The target was the DOMON-like domain-containing protein from Brevundimonas.

Target sequence: MELTPHPRSVAGPIRRISVEATRLGADRLALRYRVEGDIVRLFVPEPAPAARTDELWKRTCFEAFVRVGDSADYYEFNLAPSSRWAAYQFRGYRGEMADADVDTPEIASAADGERFELTALIDVSRLARLDPEADWTLAVSTVIEDVDGQVSHWALAHPSPFPDFHHAQSFVLDLPAPEHP

Starting minibinder sequence: RDFLRDPASRFAAAWFRDEVNRFVAGARRRAGETGPPPRLRVVVRRPPGPASVRVFDDRDRLLMVFRPNSEEFIRAAEVFARRDPRARLVLER

Modelled complex:
Amino acid sequence: MELTPHPRSVAGPIRRISVEATRLGADRLALRYRVEGDIVRLFVPEPAPAARTDELWKRTCFEAFVRVGDSADYYEFNLAPSSRWAAYQFRGYRGEMADADVDTPEIASAADGERFELTALIDVSRLARLDPEADWTLAVSTVIEDVDGQVSHWALAHPSPFPDFHHAQSFVLDLPAPEHP
Amino acid sequence: RDFLRDPASRFAAAWFRDEVNRFVAGARRRAGETGPPPRLRVVVRRPPGPASVRVFDDRDRLLMVFRPNSEEFIRAAEVFARRDPRARLVLER
């Protein structure tokens, strides 16, 4: 699936951002982001040890939000090109924010002058409000910073006149419950 | 040896193999390369300090950086490097 820039954003050096999201069994969420364009023009921080880090959205950041069905409660995952990450839980829109109970994701990446890719594998088995037998819906987004300090906001849907990745109407990607024999 | 007996370990091994295959295929398509898959050098750094896995092709291009968070995924990378006919293991220290 492709992300679109928010109407208030300029794509700059980015030609395309695509995402794949997959449930692997009952308890893993796999995310894959691909940024295509003039990658030399993007600010890509040096690789760092994978560590839980707050406020990653202030720089280039890959994001996913997951909920059961149309629940008001949801989780957010943030992944930086450096392999720093965060995970949060919410009760209601931006409400009661706290760290989500996940271990460090497994993260792989590759870059060249024309693309950056990041894959994350997240063990979601301890997330109490993410029933493994239920259908899930996702919102997917990215924040991209270029070398000139310009920031663009990309998502599957932009239901608001300002970037708002938490908006309930942005959860447009269905991940149905796994089939069982 | 017994690593692949356990279902979680089989999952990790399969996931790592699939990710390597995907990153290698992408790099080859972009380079316009045809013919047999390249040989791979899998460089593993273990604790102490941050663990990492870097996958290079036979032209010394860095094809993938992996940051495992557990012994299980470190071992998955090592099993790939020892058992896949394209690959060889290098332990970094």
């Amino acid at each position: 699936m492709e992300l679109t820039p928010h109407p208030r954003s300029v794509a700059g050096p980015i030609r395309r951002i695509s995402v794949e999201a997959t449930r692997l069994g009952a308890d893993r969420l796999a995310l894959r982001y691909r940024v295509e364009g003039d990658i030399v023009r993007l600010f890509v921080p040096e690789p760092a040890p994978a560590a839980r880090t707050d406020e990653l959205w202030k720089r280039t950041c890959f994001e996913a939000f997951v909920r059961v069905g149309d629940s008001a409660d949801y989780y957010e995952f943030n992944l930086a090109p450096s392999s720093r990450w965060a995970a949060y839980q919410f009760r209601g829109y931006r409400g009661e924010m706290a760290d989500a109970d996940v271990d460090t994701p497994e993260i792989a990446s590759a870059a060249d002058g024309e693309r950056f890719e990041l894959t994350a594998l997240i063990d979601v088995s301890r997330l109490a409000r993410l029933d493994p037998e239920a259908d899930w819906t996702l919102a997917v987004s990215t924040v991209i910073e270029d070398v000139d300090g310009q920031v663009s906001h990309w998502a599957l849907a932009h239901p608001s006149p300002f970037p708002d990745f938490h908006h309930a109407q942005s959860f447009v990607l269905d991940l149905p419950a796994p089939e069982h024999p | 040896r017994d690593f692949l007996r356990d279902p979680a370990s089989r999952f990790a091994a399969a996931w790592f193999r699939d990710e390597v295959n995907r990153f290698v295929a992408g790099a080859r398509r972009r380079a316009g390369e045809t013919g047999p898959p390249p040989r791979l050098r899998v460089v593993v750094r273990r604790p102490p300090g941050p663990a990492s896995v870097r996958v290079f092709d036979d032209r010394d291009r860095l094809l993938m950086v992996f940051r495992p968070n557990s012994e299980e995924f470190i071992r998955a990378a090592e099993v790939f490097a020892r058992r896949d006919p394209r690959a060889r293991l290098v332990l970094e220290r």

All structures and binding effects here were computed rather than measured, with each outcome reflecting how a structure prediction model judged the interface.

The first variant changed E to R at position 72 of the binder, and predicted binding improved. The glutamate, in helix 2, had made no steady contact with the target. The arginine lay against target E106 and formed a salt bridge with it, despite coming near the like-charged target R28. Placing a positive charge beside E106 plausibly helped, although the whole binder also shifted, rearranging the contacts of helix 1. This variant became the template, the running best on which further mutations were made.

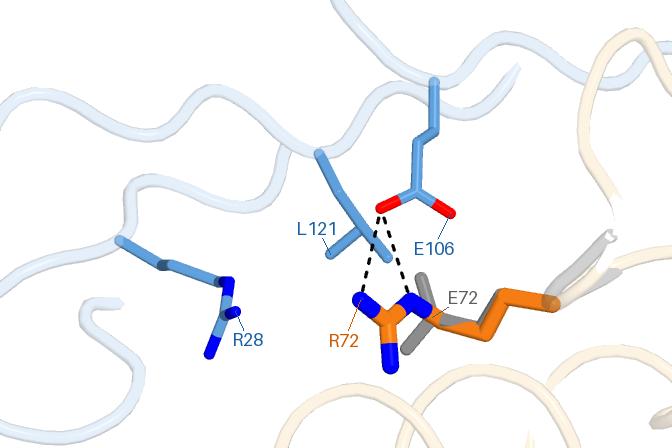
E to R at position 72, with the old binder laid onto the new pose, the old side chain in gray, the new one in orange, and target R28, E106 and L121 in blue. Dashes in these pictures mark polar contacts in a single prediction; the text goes by what most predictions agree on, which may be fewer bonds.

Changing N to F at position 69 weakened the modelled interaction. From a binder loop, the asparagine had hydrogen-bonded to target S83 and to the backbone of target P105 and I107. The binder shifted, and the phenylalanine rested on target D103 and T104 instead, with a backbone hydrogen bond to target E106. The loop had probably suffered from losing its hold on I107 and the surrounding polar groups. The template kept N69.

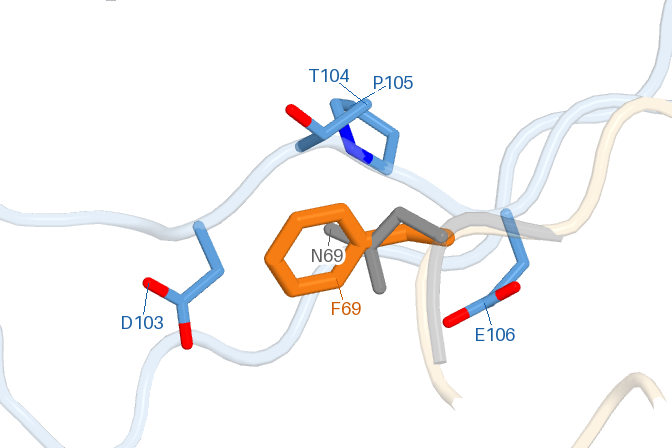
N to F at position 69, with the old binder laid onto the new pose, beside target D103, T104, P105 and E106.

The next variant combined E to R at position 19, M to L at position 64 and V to L at position 65, and predicted binding was essentially unchanged. In helix 1, position 19 traded a salt bridge with target R32 for one with target E117, perhaps an even exchange. In strand 3, position 64 still touched target A110, and position 65 kept its backbone hydrogen bond to target A111, a bond that needs no particular side chain. None of these mutations was carried forward.

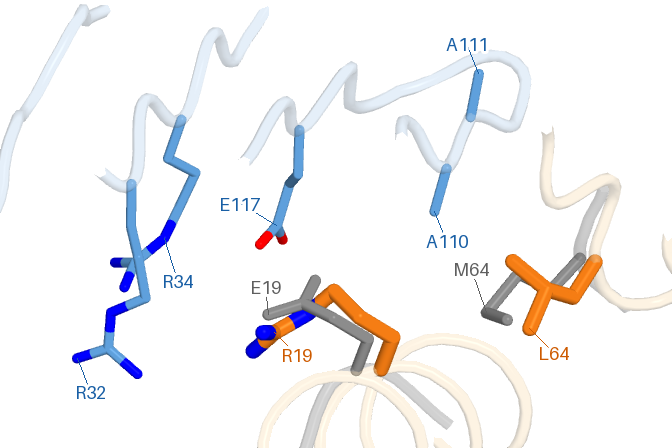
E to R at position 19 and M to L at position 64, with target R32, R34, A110, A111 and E117.

With F to Q at position 73, predicted binding was greatly reduced. The phenylalanine had reached from helix 2 across target E106, I107, A108, T119 and L121, whereas glutamine only grazed the first three. A flexible polar side chain was probably a poor substitute for a broad ring covering this largely nonpolar patch of sheet. The template retained F73.

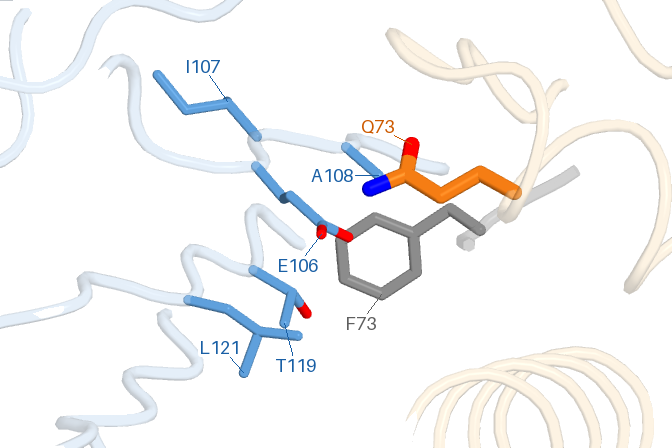
F to Q at position 73, with target E106, I107, A108, T119 and L121.

Mutating F to I at position 11, F to I at position 23 and P to A at position 68 made the modelled interaction weaker. In helix 1, F11 had covered target L24, A30, R32 and L121, but isoleucine reached only L24. Binder F23 had spanned target A110, A111, D112 and R115, and its replacement kept only D112. The alanine in strand 3 settled against target A108. Lost aromatic coverage was a likely cause, though no single mutation could be blamed, and the template stayed as it was.

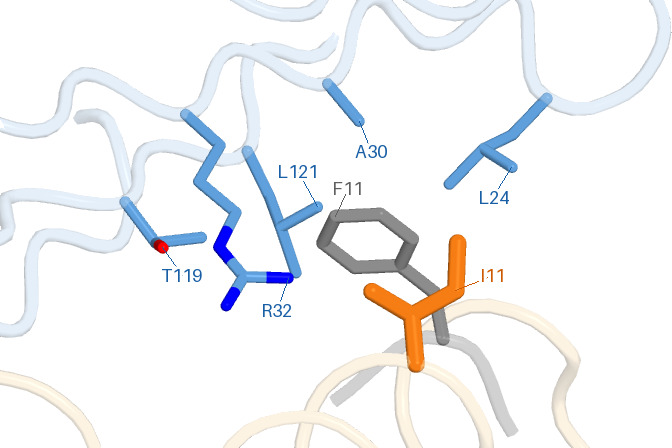
F to I at position 11, with target L24, A30, R32, T119 and L121.

A variant with E to P at position 19 had reduced predicted binding and was set aside. The salt bridge from this position to target R32 disappeared, and proline scarcely reached target E117. Arginine had given up the same bridge at no apparent cost, however, and binder D18 now paired with R32. A likelier explanation was that proline, which lacks a backbone amide hydrogen, disturbed helix 1.

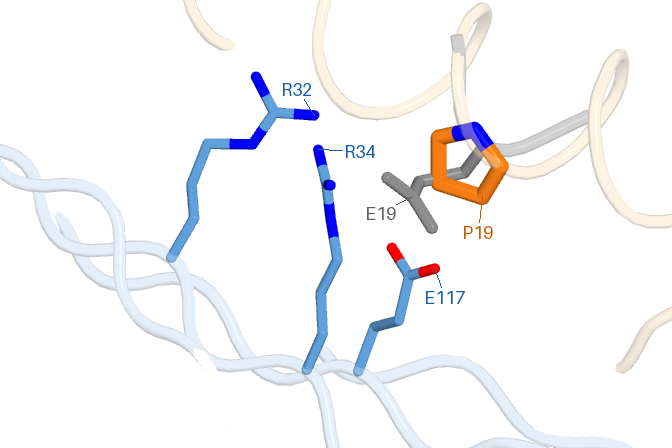
E to P at position 19, with target R32, R34 and E117.

After R to F at position 67, the modelled interaction was about as strong as before. Both versions of this strand 3 residue leaned on target P47 and made a backbone hydrogen bond with target S109. The arginine's charge therefore seemed dispensable, since a ring could supply the same contact. The template was left alone.

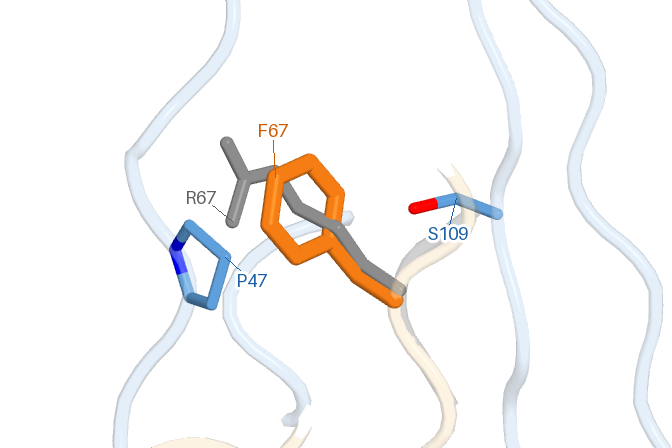
R to F at position 67, with target P47 and S109.

Pairing R to D at position 5 with F to Y at position 66 improved predicted binding. Position 5, in a loop, had no steady target contact before or after. In strand 3, tyrosine kept the contact with target A108 and added target A110. Helix 1 also changed partners, with binder F11 reaching target T22 and binder W15 reaching target A30 and L31. The added packing or the change in overall charge could have helped, but neither mutation was tested alone. Both entered the template.

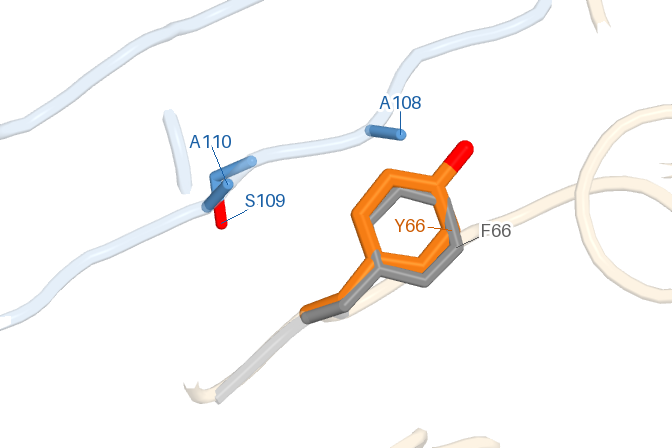
F to Y at position 66, with target A108, S109 and A110.

When R to S at position 67 was combined with P to R at position 68, the modelled interaction became much weaker. Serine preserved the backbone bond to target S109 but no longer reached target P47. Arginine lay against target A108, which the proline had only brushed. These modest contact changes did not readily explain so large an effect. Proline may have held the end of strand 3 in a useful shape, or the P47 contact may have mattered. Neither mutation was kept.

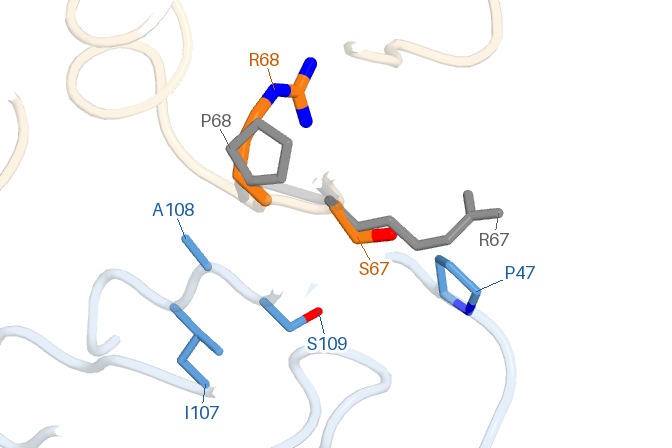
R to S at position 67 and P to R at position 68, with target P47, I107, A108 and S109.

Together, R to K at position 22, N to F at position 69 and R to N at position 72 left predicted binding about the same. Lysine maintained the salt bridge from helix 1 to target E117, and asparagine replaced the salt bridge to target E106 with a hydrogen bond. This time binder F69 kept the backbone pairing with target I107 while touching target P47, S82 and S83. That may explain why phenylalanine was tolerated here, although the mutations could also have offset one another. The template did not change.

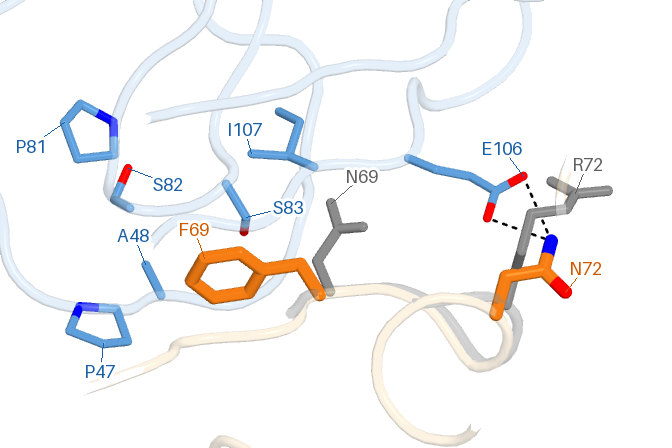
N to F at position 69 and R to N at position 72, with target P47, S82, S83, E106 and I107.

Another variant carried P to Y at position 68, N to M at position 69 and F to V at position 73, and predicted binding was sharply reduced. The binder could not be placed reliably on the target, so there were no new contacts to interpret. The proline's rigidity, the asparagine's polar side chain and the phenylalanine's ring had all gone at once, and their effects could not be separated. The variant was dropped.

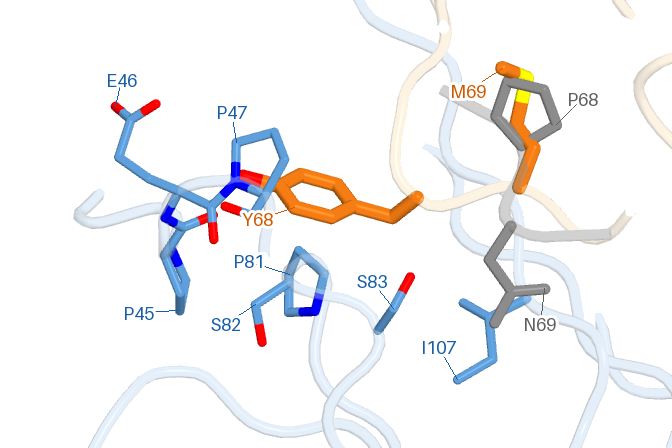
P to Y at position 68 and N to M at position 69, with the variant laid onto the earlier design's pose, near target P45, E46, P47, P81, S82, S83 and I107.

With A to L at position 8, E to S at position 19 and R to M at position 67, the modelled interaction grew stronger. In helix 1, leucine kept the alanine's contact with target R28 and extended to target L24. Binder E19, which in this template no longer paired with target R32, had sat near the like-charged target E117; serine hydrogen-bonded to it instead. Methionine preserved the contacts with target P47 and S109. Extra nonpolar packing and relief of repulsion were both plausible contributors, though neither was isolated. All three mutations joined the template.

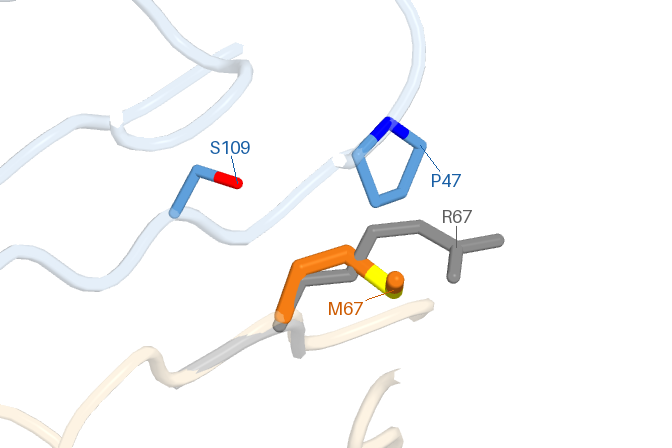
R to M at position 67, with target P47 and S109.

Changing Y to S at position 66 made little difference to predicted binding. The ring's contact with target A108 was lost, but serine touched target A110 and hydrogen-bonded to the backbone of target S109. These new contacts may have compensated for the missing bulk. The template kept Y66.

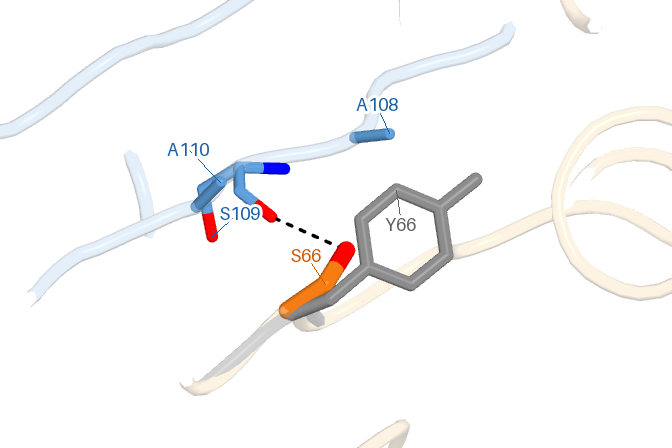
Y to S at position 66, with target A108, S109 and A110.

The mutation F to I at position 73 reduced predicted binding and was not retained. Isoleucine still rested on target E106, I107 and A108 but fell short of target T119 and L121. The penalty was smaller than glutamine's had been on an earlier template, suggesting that nonpolar character did part of the job, while the ring's reach across the sheet did the rest.

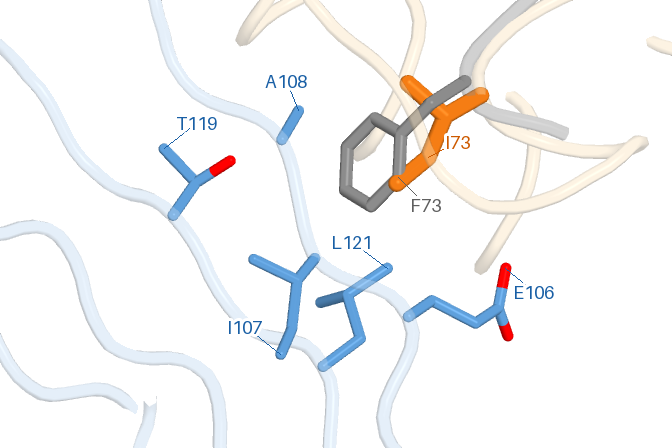
F to I at position 73, with target E106, I107, A108, T119 and L121.

With Y to M at position 66, the strength of the modelled interaction held roughly steady. Methionine lay on target A108 just as tyrosine had. Taken with the serine variant, this suggested that the position did not require an aromatic ring. The template again stayed as it was.

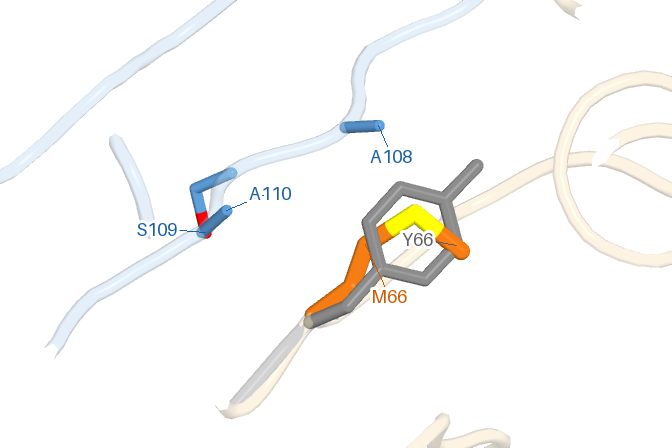
Y to M at position 66, with target A108, S109 and A110.

Combining F to Y at position 11 with F to D at position 23 made the modelled interaction far weaker. Tyrosine kept target L24, A30 and L121, lost target R32 and gained a hydrogen bond to target T119. Aspartate formed a salt bridge with target R115, but gave up target A110, A111 and E117 and sat against the like-charged target D112. Lost coverage and repulsion at position 23 offered one explanation, though a cost from the tyrosine's hydroxyl could not be excluded. Both mutations were discarded.

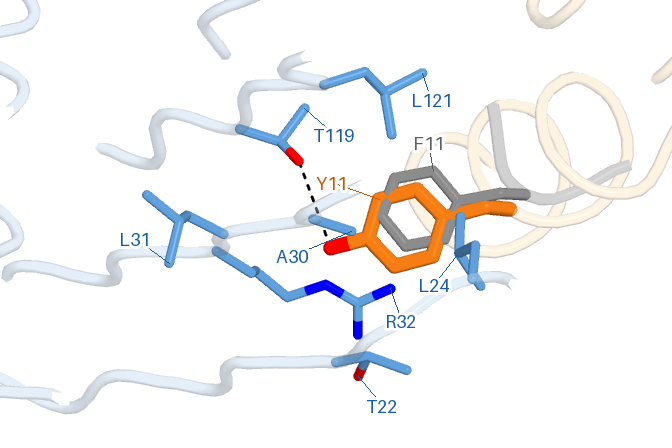
F to Y at position 11, with target T22, L24, A30, L31, R32, T119 and L121.

A variant with F to R at position 23 left predicted binding essentially unchanged. Arginine still covered target A110, A111 and D112, hydrogen-bonded to the backbone of target A110 and R115, and formed salt bridges with target D112 and E117. Binder R30 meanwhile lost its own bridge to D112, possibly cancelling some of the gain. A long cationic side chain apparently could stand in for the ring, but the template kept F23.

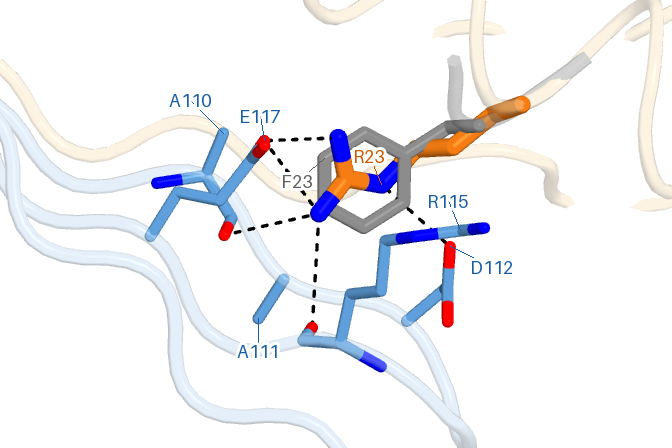
F to R at position 23, with target A110, A111, D112, R115 and E117.

The best design overall was the template carrying R to D at position 5, A to L at position 8, E to S at position 19, F to Y at position 66, R to M at position 67 and E to R at position 72. Its predicted binding was greatly improved over the start, and its interface was modelled with confidence.

Final minibinder sequence: RDFLDDPLSRFAAAWFRDSVNRFVAGARRRAGETGPPPRLRVVVRRPPGPASVRVFDDRDRLLMVYMPNSERFIRAAEVFARRDPRARLVLER

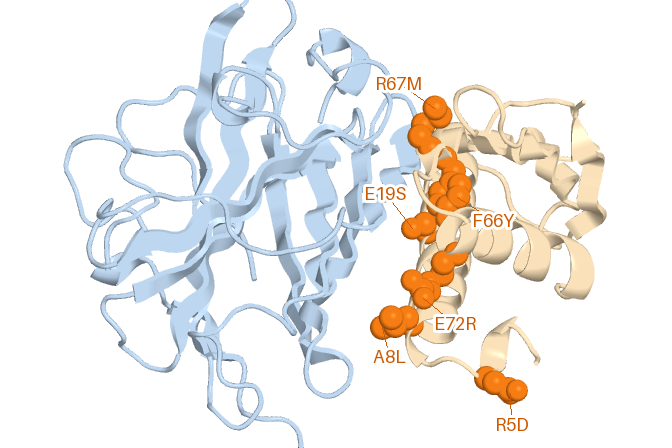
The whole final complex, with the target in pale blue, the binder in pale orange and the side chains that differ from the start as orange spheres.

The predictions favored a binder that paired its backbone with one target strand and covered the neighboring sheet with large side chains. Binder positions 65, 67 and 69 supplied the pairing, to target A111, S109 and I107 respectively. The clearest side-chain preference was phenylalanine at position 73, reaching target T119 and L121. Along helix 1, the best design placed nonpolar L8 and F11 by target L24 and laid W15 across the sheet, although W15 was never varied. Position 23 accepted phenylalanine or arginine, both large enough to span target A110 to D112.

Around this core, the predictions favored partners for the target's acidic residues: arginine at position 72 for E106 and, with less direct support, a hydrogen-bond donor at 19 and a positive charge at 22 for E117. Asparagine was the safest choice at 69. Position 66 was permissive, and 67 accepted arginine, phenylalanine or methionine, all of which reached target P47. The changes to avoid were proline at 19, a smaller or polar residue at 73, and anything that pulled position 69 away from target I107. Variants that replaced binder P68, put isoleucine or tyrosine at 11, or put isoleucine or aspartate at 23 also had reduced predicted binding, although those mutations were seen only in combination.